# Changes to a nanobody directed at RraB

The target was the ribonuclease E inhibitor RraB from Ruegeria.

Target sequence: MKSETYTEPSEALIAENAIIFQRFEENGVDLRQKLSFEFTIEFPSKQDAEAFVDQARALMRSIEADHRLGKSDATLFCDEDEESVDVTYSVSAKAEVRLISMIEQTLGNLAADHGGSECFWEFPDPANAELSVNSVEELKR

Starting nanobody, numbered sequentially along the chain: QVQLQESGGGLVQPGGSLRLSCAASGTESPLYAAGWYRQAPGKERELVASIKGRRRINYAESVEGRFTISRDNVKNTLYLQMNSLKPEDTAMYYCRDMRYLSWGQGTQVTVSS

Modelled complex:
């Protein structure tokens, strides 16, 4: 019932994301083309993460249709001995501040209903690569 | 603009401890995804520790169990507690805000044998 449709993002969120996009330009990222954005939320259990994804897919399909995006994809990750699960939505979209903020707001609102963390997003920059060797990076690109 | 200022580096004997700090300014919620990197002379910069969101913490294998990353959201400050320091830990240590793609200027850690 909750979050059946997405809503306008707050002005504070839009302003914060606008600053981040300006930093992307200053660092040479070409904002005129589609970028791959990763929206991540942490859940205390796989059950919570799966319940979130079950509802998030409908919302993301609606956003995809309204904004002519390609199909987004959700990946669940859990370290071997931990119960907590990360959900990452990969979205290919133009770097439009309002659009990215709306996705962040929508996923964040739904995540709160399922015990999830705040939603954060990033554009994966190779300079941010972790030292743990991620041999599977960029497999889906 | 997000600005990052590291402090806490210095000269220390092997087995000693240091606590690095990285104060962030220029936005309301910096360091949401952040980490410490280090670069020794002649080597590539490498990730030492990162914190993303509320609880996603990662460490390089070489420092696991000895280093602890933490963040104070009220002070907008990222910390790296470094214990059991080894000569191999000698490097310039950099703070990075991974959402704003910002680097600090670095703070030198020297562990003399």
């Amino acid at each position: 019932m909750k979050s059946e449709t997405y809503t306008e993002p707050s002005e504070a969120l839009i302003a914060e994301n606008a600053i981040i996009f300006q930093r992307f330009e200053e660092n040479g990222v070409d904002l005129r083309q589609k970028l791959s954005f990763e929206f991540t939320i942490e859940f205390p259990s796989k059950q919570d993460a799966e319940a979130f994804v079950d509802q998030a897919r409908a919302l993301m399909r609606s956003i995809e249709a309204d904004h002519r995006l390609g199909k987004s994809d959700a990946t669940l990750f859990c370290d071997e001995d931990e119960e907590s699960v990360d959900v990452t939505y990969s979205v290919s979209a133009k770097a439009e501040v309002r659009l990215i903020s709306m996705i962040e707001q929508t996923l964040g609102n739904l995540a709160a209903d399922h015990g999830g963390s705040e939603c954060f997003w990033e554009f994966p920059d190779p300079a941010n690569a972790e030292l743990s060797v991620n041999s599977v990076e960029e497999l889906k690109r | 603009q997000v600005q990052l200022q590291e402090s806490g580096g210095g000269l220390v004997q092997p087995g000693g401890s240091l606590r690095l700090s990285c104060a962030a300014s220029g936005t309301e919620s910096p360091l949401y995804a952040a980490g410490w990197y280090r670069q020794a002379p002649g080597k590539e910069r490498e990730l030492v520790a990162s914190i993303k969101g509320r609880r996603r913490i990662n460490y390089a294998e070489s420092v696991e169990g000895r280093f602890t990353i933490s963040r104070d959201n009220v002070k907008n400050t990222l910390y790296l507690q470094m214990n059991s320091l080894k000569p191999e830990d000698t490097a310039m240590y950099y703070c990075r805000d991974m959402r704003y793609l910002s680097w600090g200027q670095g703070t030198q850690v020297t562990v003399s044998s």

All structures and effects on binding described here were predicted by computation, and none was measured.

1. The Ala34His, Arg54Tyr mutant was predicted to bind about as well as the starting design, which remained the reference, the best design so far. In CDR2, Tyr54 settled against target Glu42 and Ser117, which the arginine had only grazed, but this brought no net benefit. Neither side chain at binder position 34 held a steady contact.

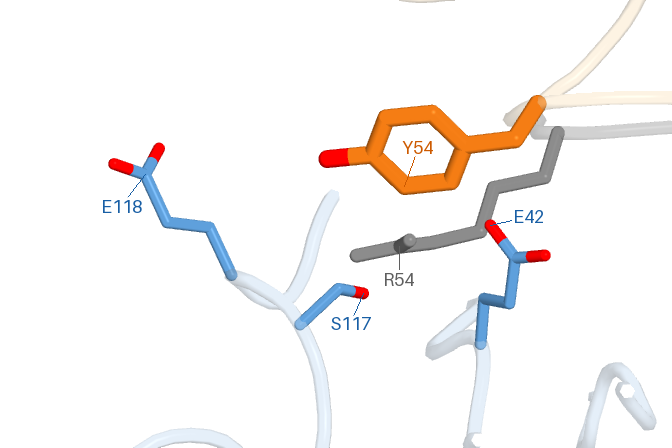
Arg54Tyr near target Glu42, Ser117 and Glu118, with the old side chain superimposed in gray, the new one in orange and target residues in blue. Throughout, dashed lines are the polar contacts of just the one model drawn; the text goes by what most predictions agree on, which may be fewer bonds.

2. Pro30Lys in CDR1 had a neutral influence on modelled binding and was not kept. Neither residue engaged RraB consistently. The nanobody shifted, its Arg55 reaching target Phe77 and its Arg56 pairing with target Glu38, while its Tyr100 left target Ile19.

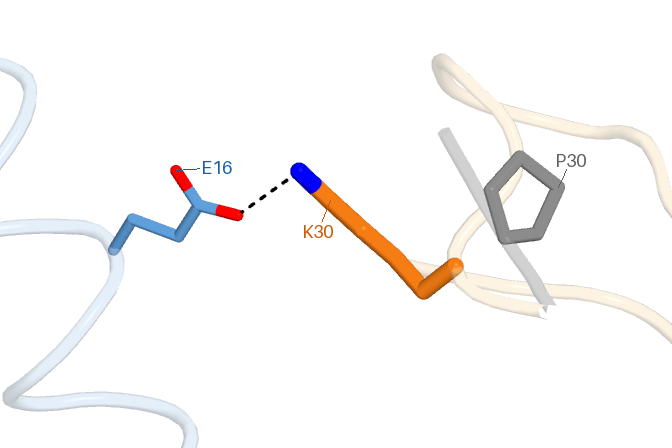
Pro30Lys, shown with target Glu16.

3. The net result of Met98Phe and Leu101Gly in CDR3 was poorer predicted binding. Leu101 had rested on target Phe24 and Asn27, whereas Met98 had only brushed target Asn128. Stripping a hydrophobic side chain from that helical patch was a plausible cause, but the changes came together and the mutant could not be placed reliably.

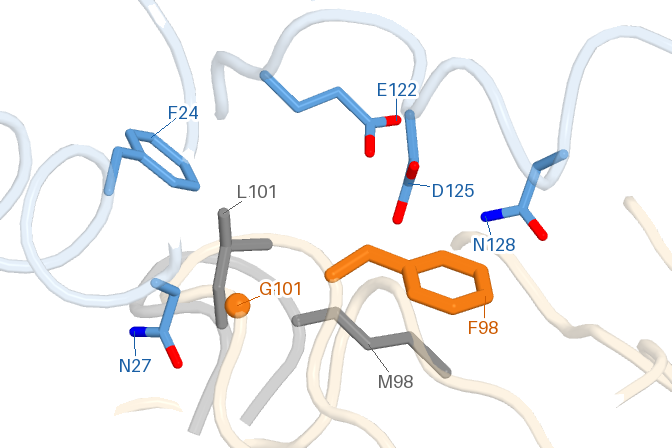
Leu101Gly and Met98Phe among target Phe24, Asn27, Glu122, Asp125 and Asn128.

4. According to the model, Arg54Ala with Arg99Met probably impaired recognition of RraB. Arg99 in CDR3 had formed a salt bridge with target Glu16, which uncharged methionine could not replace, while Arg54 had made little contact. Removing two positive charges may have suited this acidic surface poorly, though no dependable pose emerged to show it.

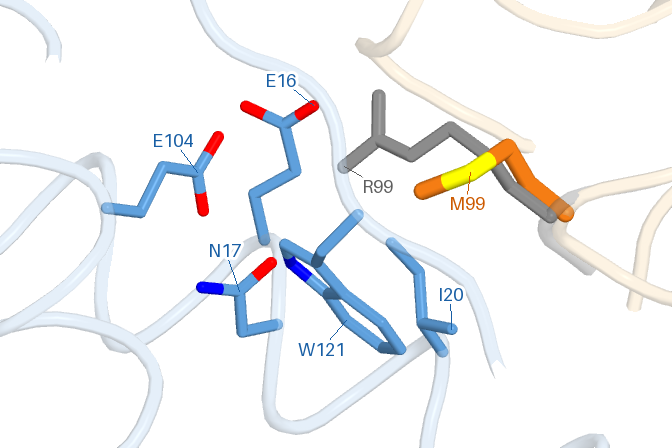
Arg99Met with target Glu16, Asn17, Ile20 and Trp121.

5. Computed binding after Arg56Lys was on par with that of the reference, which stayed in place. The shorter lysine gave up the packing and salt bridge with target Asp86 and only skimmed target Glu122. In the shifted pose, binder Arg55 paired with target Asp79 and binder Tyr100 hydrogen-bonded to target Glu16, perhaps compensating.

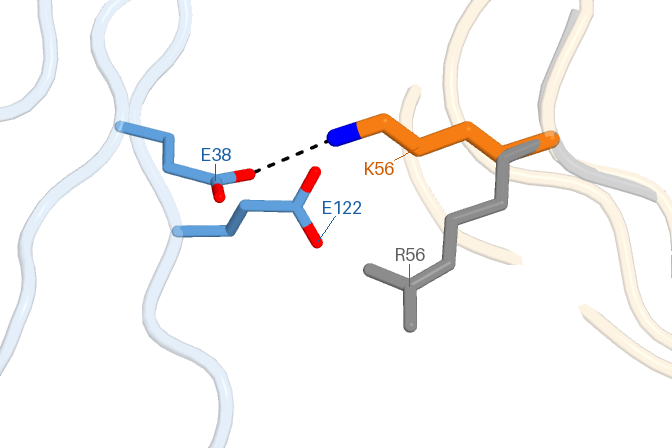
Arg56Lys beside target Glu38 and Glu122.

6. The Leu101His mutant was predicted to be a worse binder than the reference. It had no trustworthy pose, but this time the change at position 101 stood alone. The leucine's nonpolar fit against target Phe24 and Asn27 evidently mattered, and a flatter, more polar histidine probably could not reproduce it.

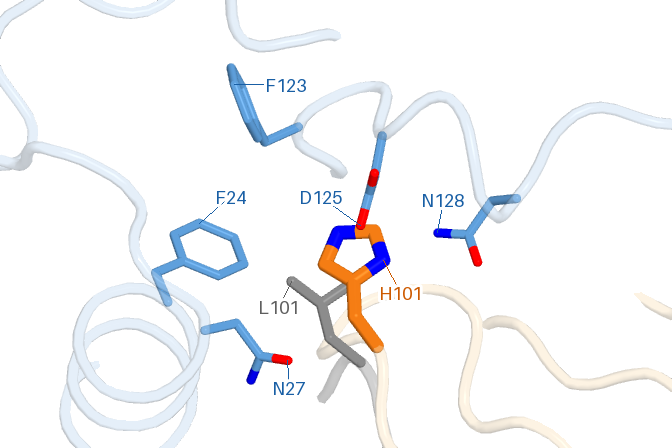
Leu101His overlaid on the reference pose near target Phe24, Asn27 and Phe123.

7. Ser29Thr in CDR1 and Arg96Lys in CDR3 together had little influence on predicted binding, and neither was retained. Binder position 29 stayed at the fringe of target Glu16. Lys96 lost the arginine's salt bridge to target Asp125 and merely grazed target Val136, suggesting that this bridge was dispensable.

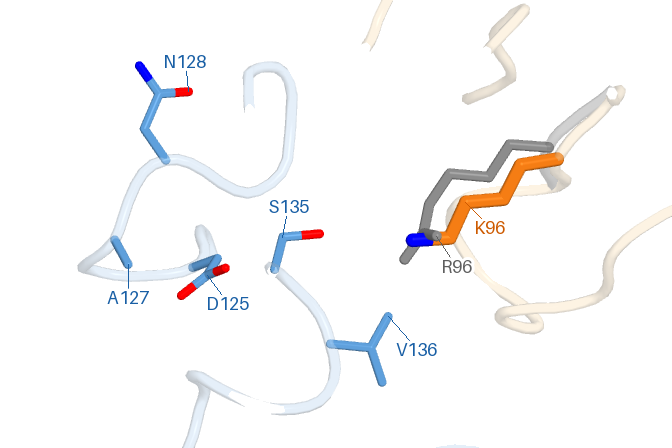
Arg96Lys with target Asp125, Asn128 and Val136.

8. The upshot of Asn58Arg and Met98Leu was essentially unaltered binding in the model, so the reference stood. Arg58 in CDR2 reached target Val133, where asparagine had lacked a steady partner, and binder position 98 traded a faint contact with target Asn128 for one with Leu131. The pose moved, but the added packing brought no evident advantage.

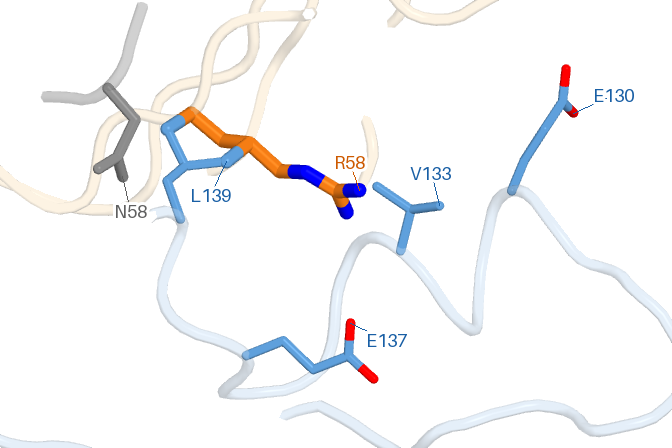
Asn58Arg near target Glu130, Val133, Glu137 and Leu139.

9. By the model's account, Arg54Asn with Tyr100Lys probably weakened recognition. Tyr100 in CDR3 had lain across target Ile19, Ile20 and Arg23, with a backbone hydrogen bond to Arg23. Lysine would be a poor substitute for an aromatic ring on that largely hydrophobic helix face, although the mutant's placement was uncertain and the second change may have contributed.

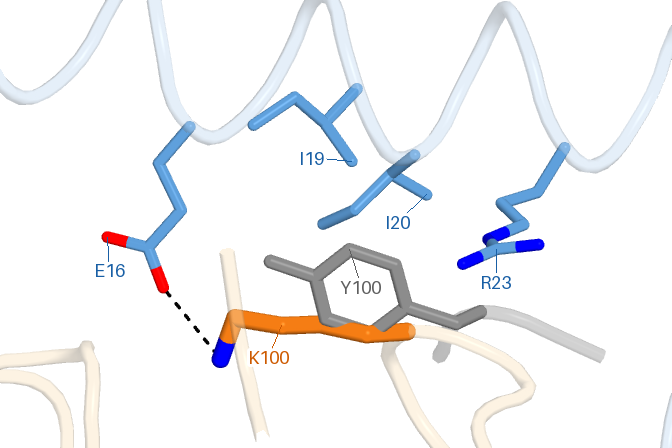
Tyr100Lys with target Glu16, Ile19, Ile20 and Arg23.

10. Predicted binding after Arg55Ile was far better than that of the reference, and this mutant replaced it. Arg55 in CDR2 had touched target Ser84 and formed a salt bridge with target Glu42. Ile55 instead lay against target Phe77, Cys78, Asp79, Ser84, Val85 and Asp86, making a backbone hydrogen bond to Asp86. As the nanobody moved, its Arg54 also gained a backbone bond to that aspartate, and its Arg56 and Arg71 paired with target Glu38 and Glu42, respectively. The compact hydrophobic side chain probably let CDR2 sit closer against the target's strands.

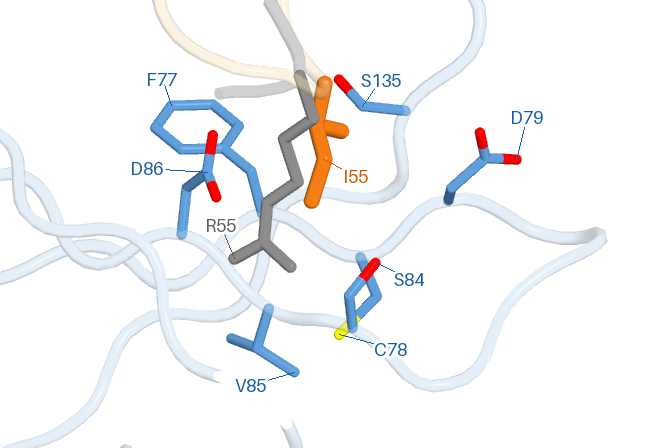
Arg55Ile with target Phe77, Cys78, Asp79, Ser84, Val85 and Asp86.

11. The Tyr32Asp, Arg56Asn mutant was computed to bind less well than the Ile55 reference. Asp32 in CDR1 still touched target Phe120, and Asn56 still touched target Phe77. However, the salt bridges from binder Arg56 and Arg71 were lost, though binder Lys52 took over target Glu38. Making the nanobody more negative against an acidic site may have been the cost.

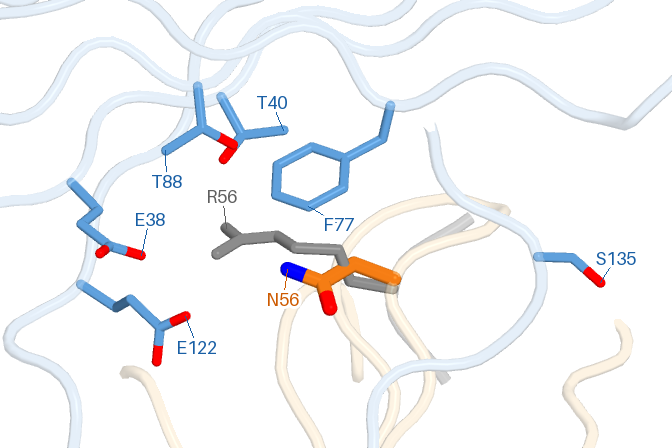
Arg56Asn among target Glu38, Thr40, Phe77 and Thr88.

12. Tyr32Phe in CDR1 disfavored modelled binding. The ring stayed on target Phe120 and added target Thr40, and binder Ser29 also reached Phe120. Only a hydroxyl had been removed, and the contacts did not explain the decline.

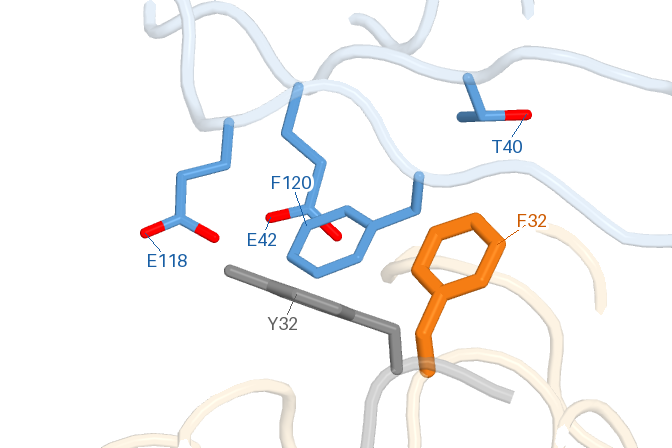
Tyr32Phe with target Thr40, Glu42, Glu118 and Phe120.

13. The net effect of Lys52Arg and Arg54Trp was improved predicted binding, and both were carried forward. Arg52 preserved the lysine's packing and salt bridge with target Glu122. Trp54 gave up salt bridges to target Glu42 and Asp86 but kept the backbone bond to Asp86, spreading over target Thr40, Ile41, Glu42, Asp86, Ser117 and Phe120. Binder Tyr32 also reached target Glu118, while binder Arg71 lost its bridge. Broad coverage of the sheet by the indole seemed the likelier source of the gain, but neither change was tested alone.

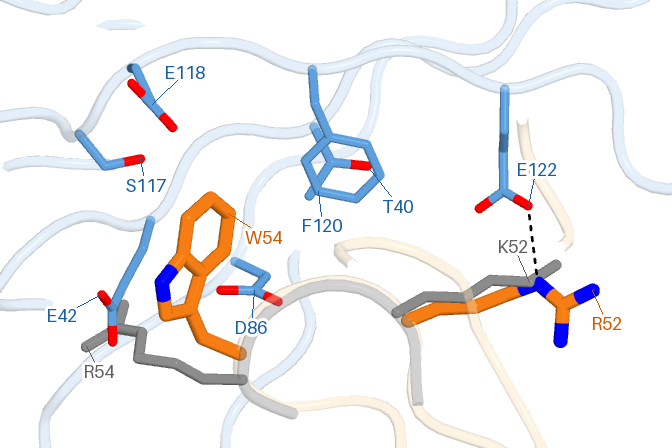
Arg54Trp and Lys52Arg with target Thr40, Glu42, Asp86, Phe120 and Glu122.

14. In the model, Ala33Ser with Trp54Tyr probably left recognition intact, and the Trp54 reference was kept. Ser33 in CDR1 hydrogen-bonded to target Glu122, which alanine had hardly reached. Tyr54 lost target Thr40 and Ile41 but bonded to target Ser117 and the Glu118 backbone, while binder Arg56 exchanged its bridge to target Glu38 for a hydrogen bond to Thr88. These gains and losses may have cancelled.

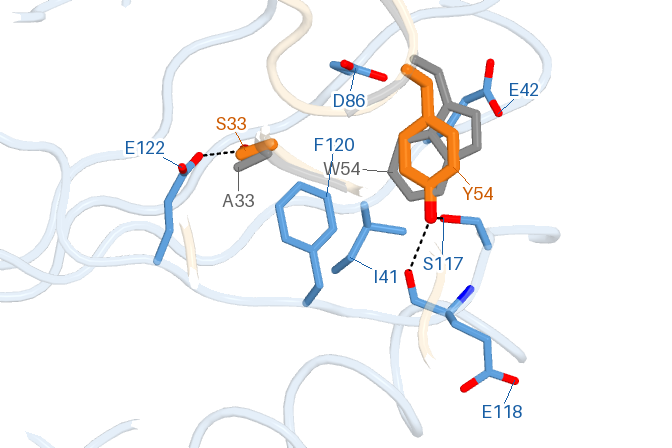
Trp54Tyr and Ala33Ser with target Ile41, Asp86, Ser117, Glu118 and Glu122.

15. Binding after Arg52Tyr and Arg96Leu was predicted to be worse than that of the reference. Tyr52 lay against target Phe120, Glu122 and Leu131 and hydrogen-bonded to target Glu38, but the salt bridges from binder positions 52 and 56 disappeared. Leu96 lost a marginal contact with target Asp125. The extra packing apparently did not make up for the lost charges, although the two changes could not be separated.

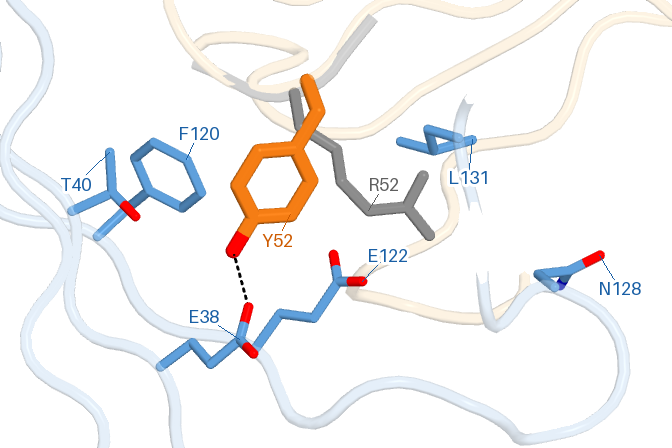
Arg52Tyr among target Glu38, Phe120, Glu122 and Leu131.

16. Ala33Ser in CDR1 with Ser102Ile in CDR3 favored computed binding, and this mutant became the reference. Ser33 again supplied a hydroxyl to bond with target Glu122, and binder Arg52 gained a salt bridge to target Glu38 while losing its packing against Glu122. Ile102, like the serine before it, only brushed target Arg23. The contacts pointed toward Ser33, but it had brought no net gain alongside Trp54Tyr, so the credit stayed with the pair.

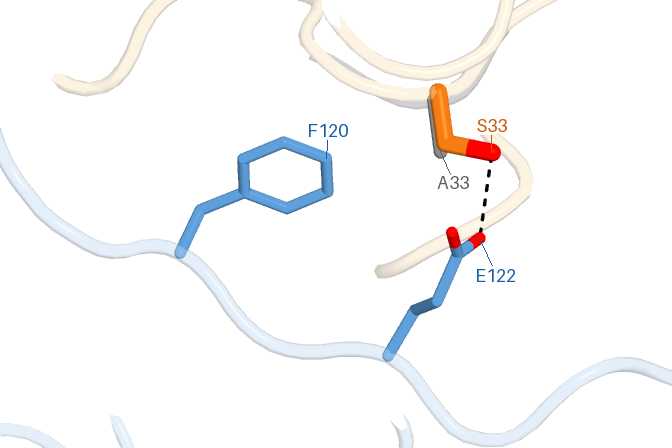
Ala33Ser beside target Phe120 and Glu122.

17. The Tyr32Phe, Trp54Tyr mutant was expected to be a weaker binder than the new reference. Phe32 kept target Phe120 and gained Thr40, but lost the tyrosine's packing and hydrogen bond with target Glu118. Tyr54 gave up target Thr40 and a hydrogen bond to Glu42, bonding instead to target Ser117 and the Glu118 backbone. Since Tyr54 had been tolerated in mutant 14, suspicion fell mainly on Phe32.

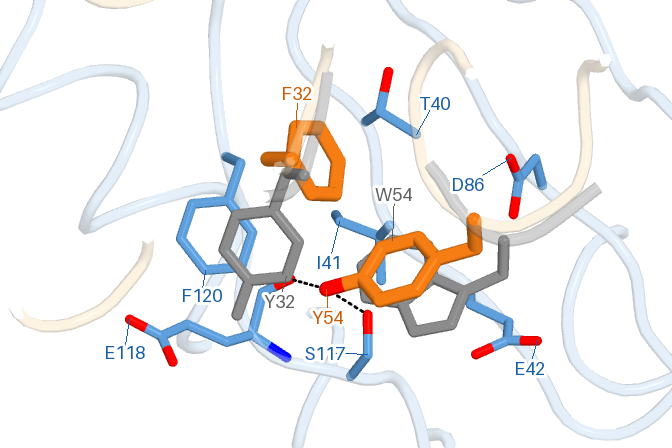
Trp54Tyr and Tyr32Phe with target Thr40, Glu42, Ser117, Glu118 and Phe120.

18. Tyr32Phe alone in CDR1 disfavored predicted binding relative to the same reference. The ring again sat on target Thr40 and Phe120 without the bond to Glu118. Binder Trp54 also lost its hydrogen bond to target Glu42, and binder Arg99 left target Phe120. The hydroxyl may have helped position the ring, but the Glu118 bond could not be the whole explanation, since phenylalanine had also fared worse in mutant 12, before that bond appeared.

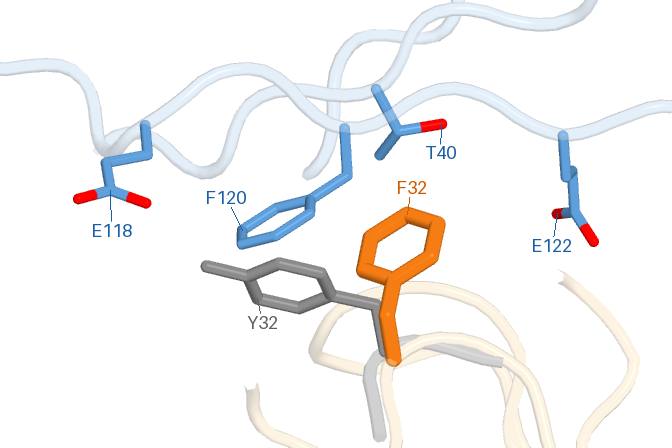
Tyr32Phe with target Thr40, Glu118, Phe120 and Glu122.

The best design overall was mutant 16, which carried Ala33Ser, Lys52Arg, Arg54Trp, Arg55Ile and Ser102Ile. It was predicted to bind far better than the starting nanobody, and its interface was modelled with confidence.

Final sequence: QVQLQESGGGLVQPGGSLRLSCAASGTESPLYSAGWYRQAPGKERELVASIRGWIRINYAESVEGRFTISRDNVKNTLYLQMNSLKPEDTAMYYCRDMRYLIWGQGTQVTVSS

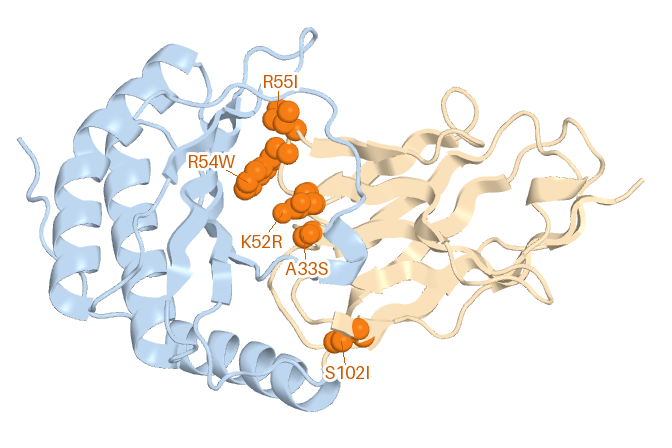
The whole final complex, with RraB in pale blue, the nanobody in pale orange and the side chains that differ from the start as orange spheres.

Against RraB, the predictions favored hydrophobic packing in CDR2 flanked by positive charge. The clearest preference was for isoleucine over arginine at binder position 55, lying against target Phe77 to Asp79 with its backbone bonded to Asp86. Beside it, a large aromatic at 54 covered the target's sheet, with tryptophan retained and tyrosine apparently tolerated. Binder Arg52 paired with target Glu38 and Glu122. In CDR1, the favored design offered hydroxyls to the same acidic surface, from Tyr32 to target Glu118 and from Ser33 to target Glu122.

CDR3 held the neighboring helix, with aromatic Tyr100 on target Ile19 and Ile20 and aliphatic Leu101 on target Phe24 and Asn27. Binder Tyr37, Leu47, Ile57 and Asn58 lined the target stretch from Asn128 to Asn134, though their preferences went largely untested. The predictions argued most directly against removing the Tyr32 hydroxyl or exchanging Leu101 for a more polar residue. On the weaker evidence of paired changes, they also discouraged losing the ring at 100 or the positive charges at 52, 56 and 99.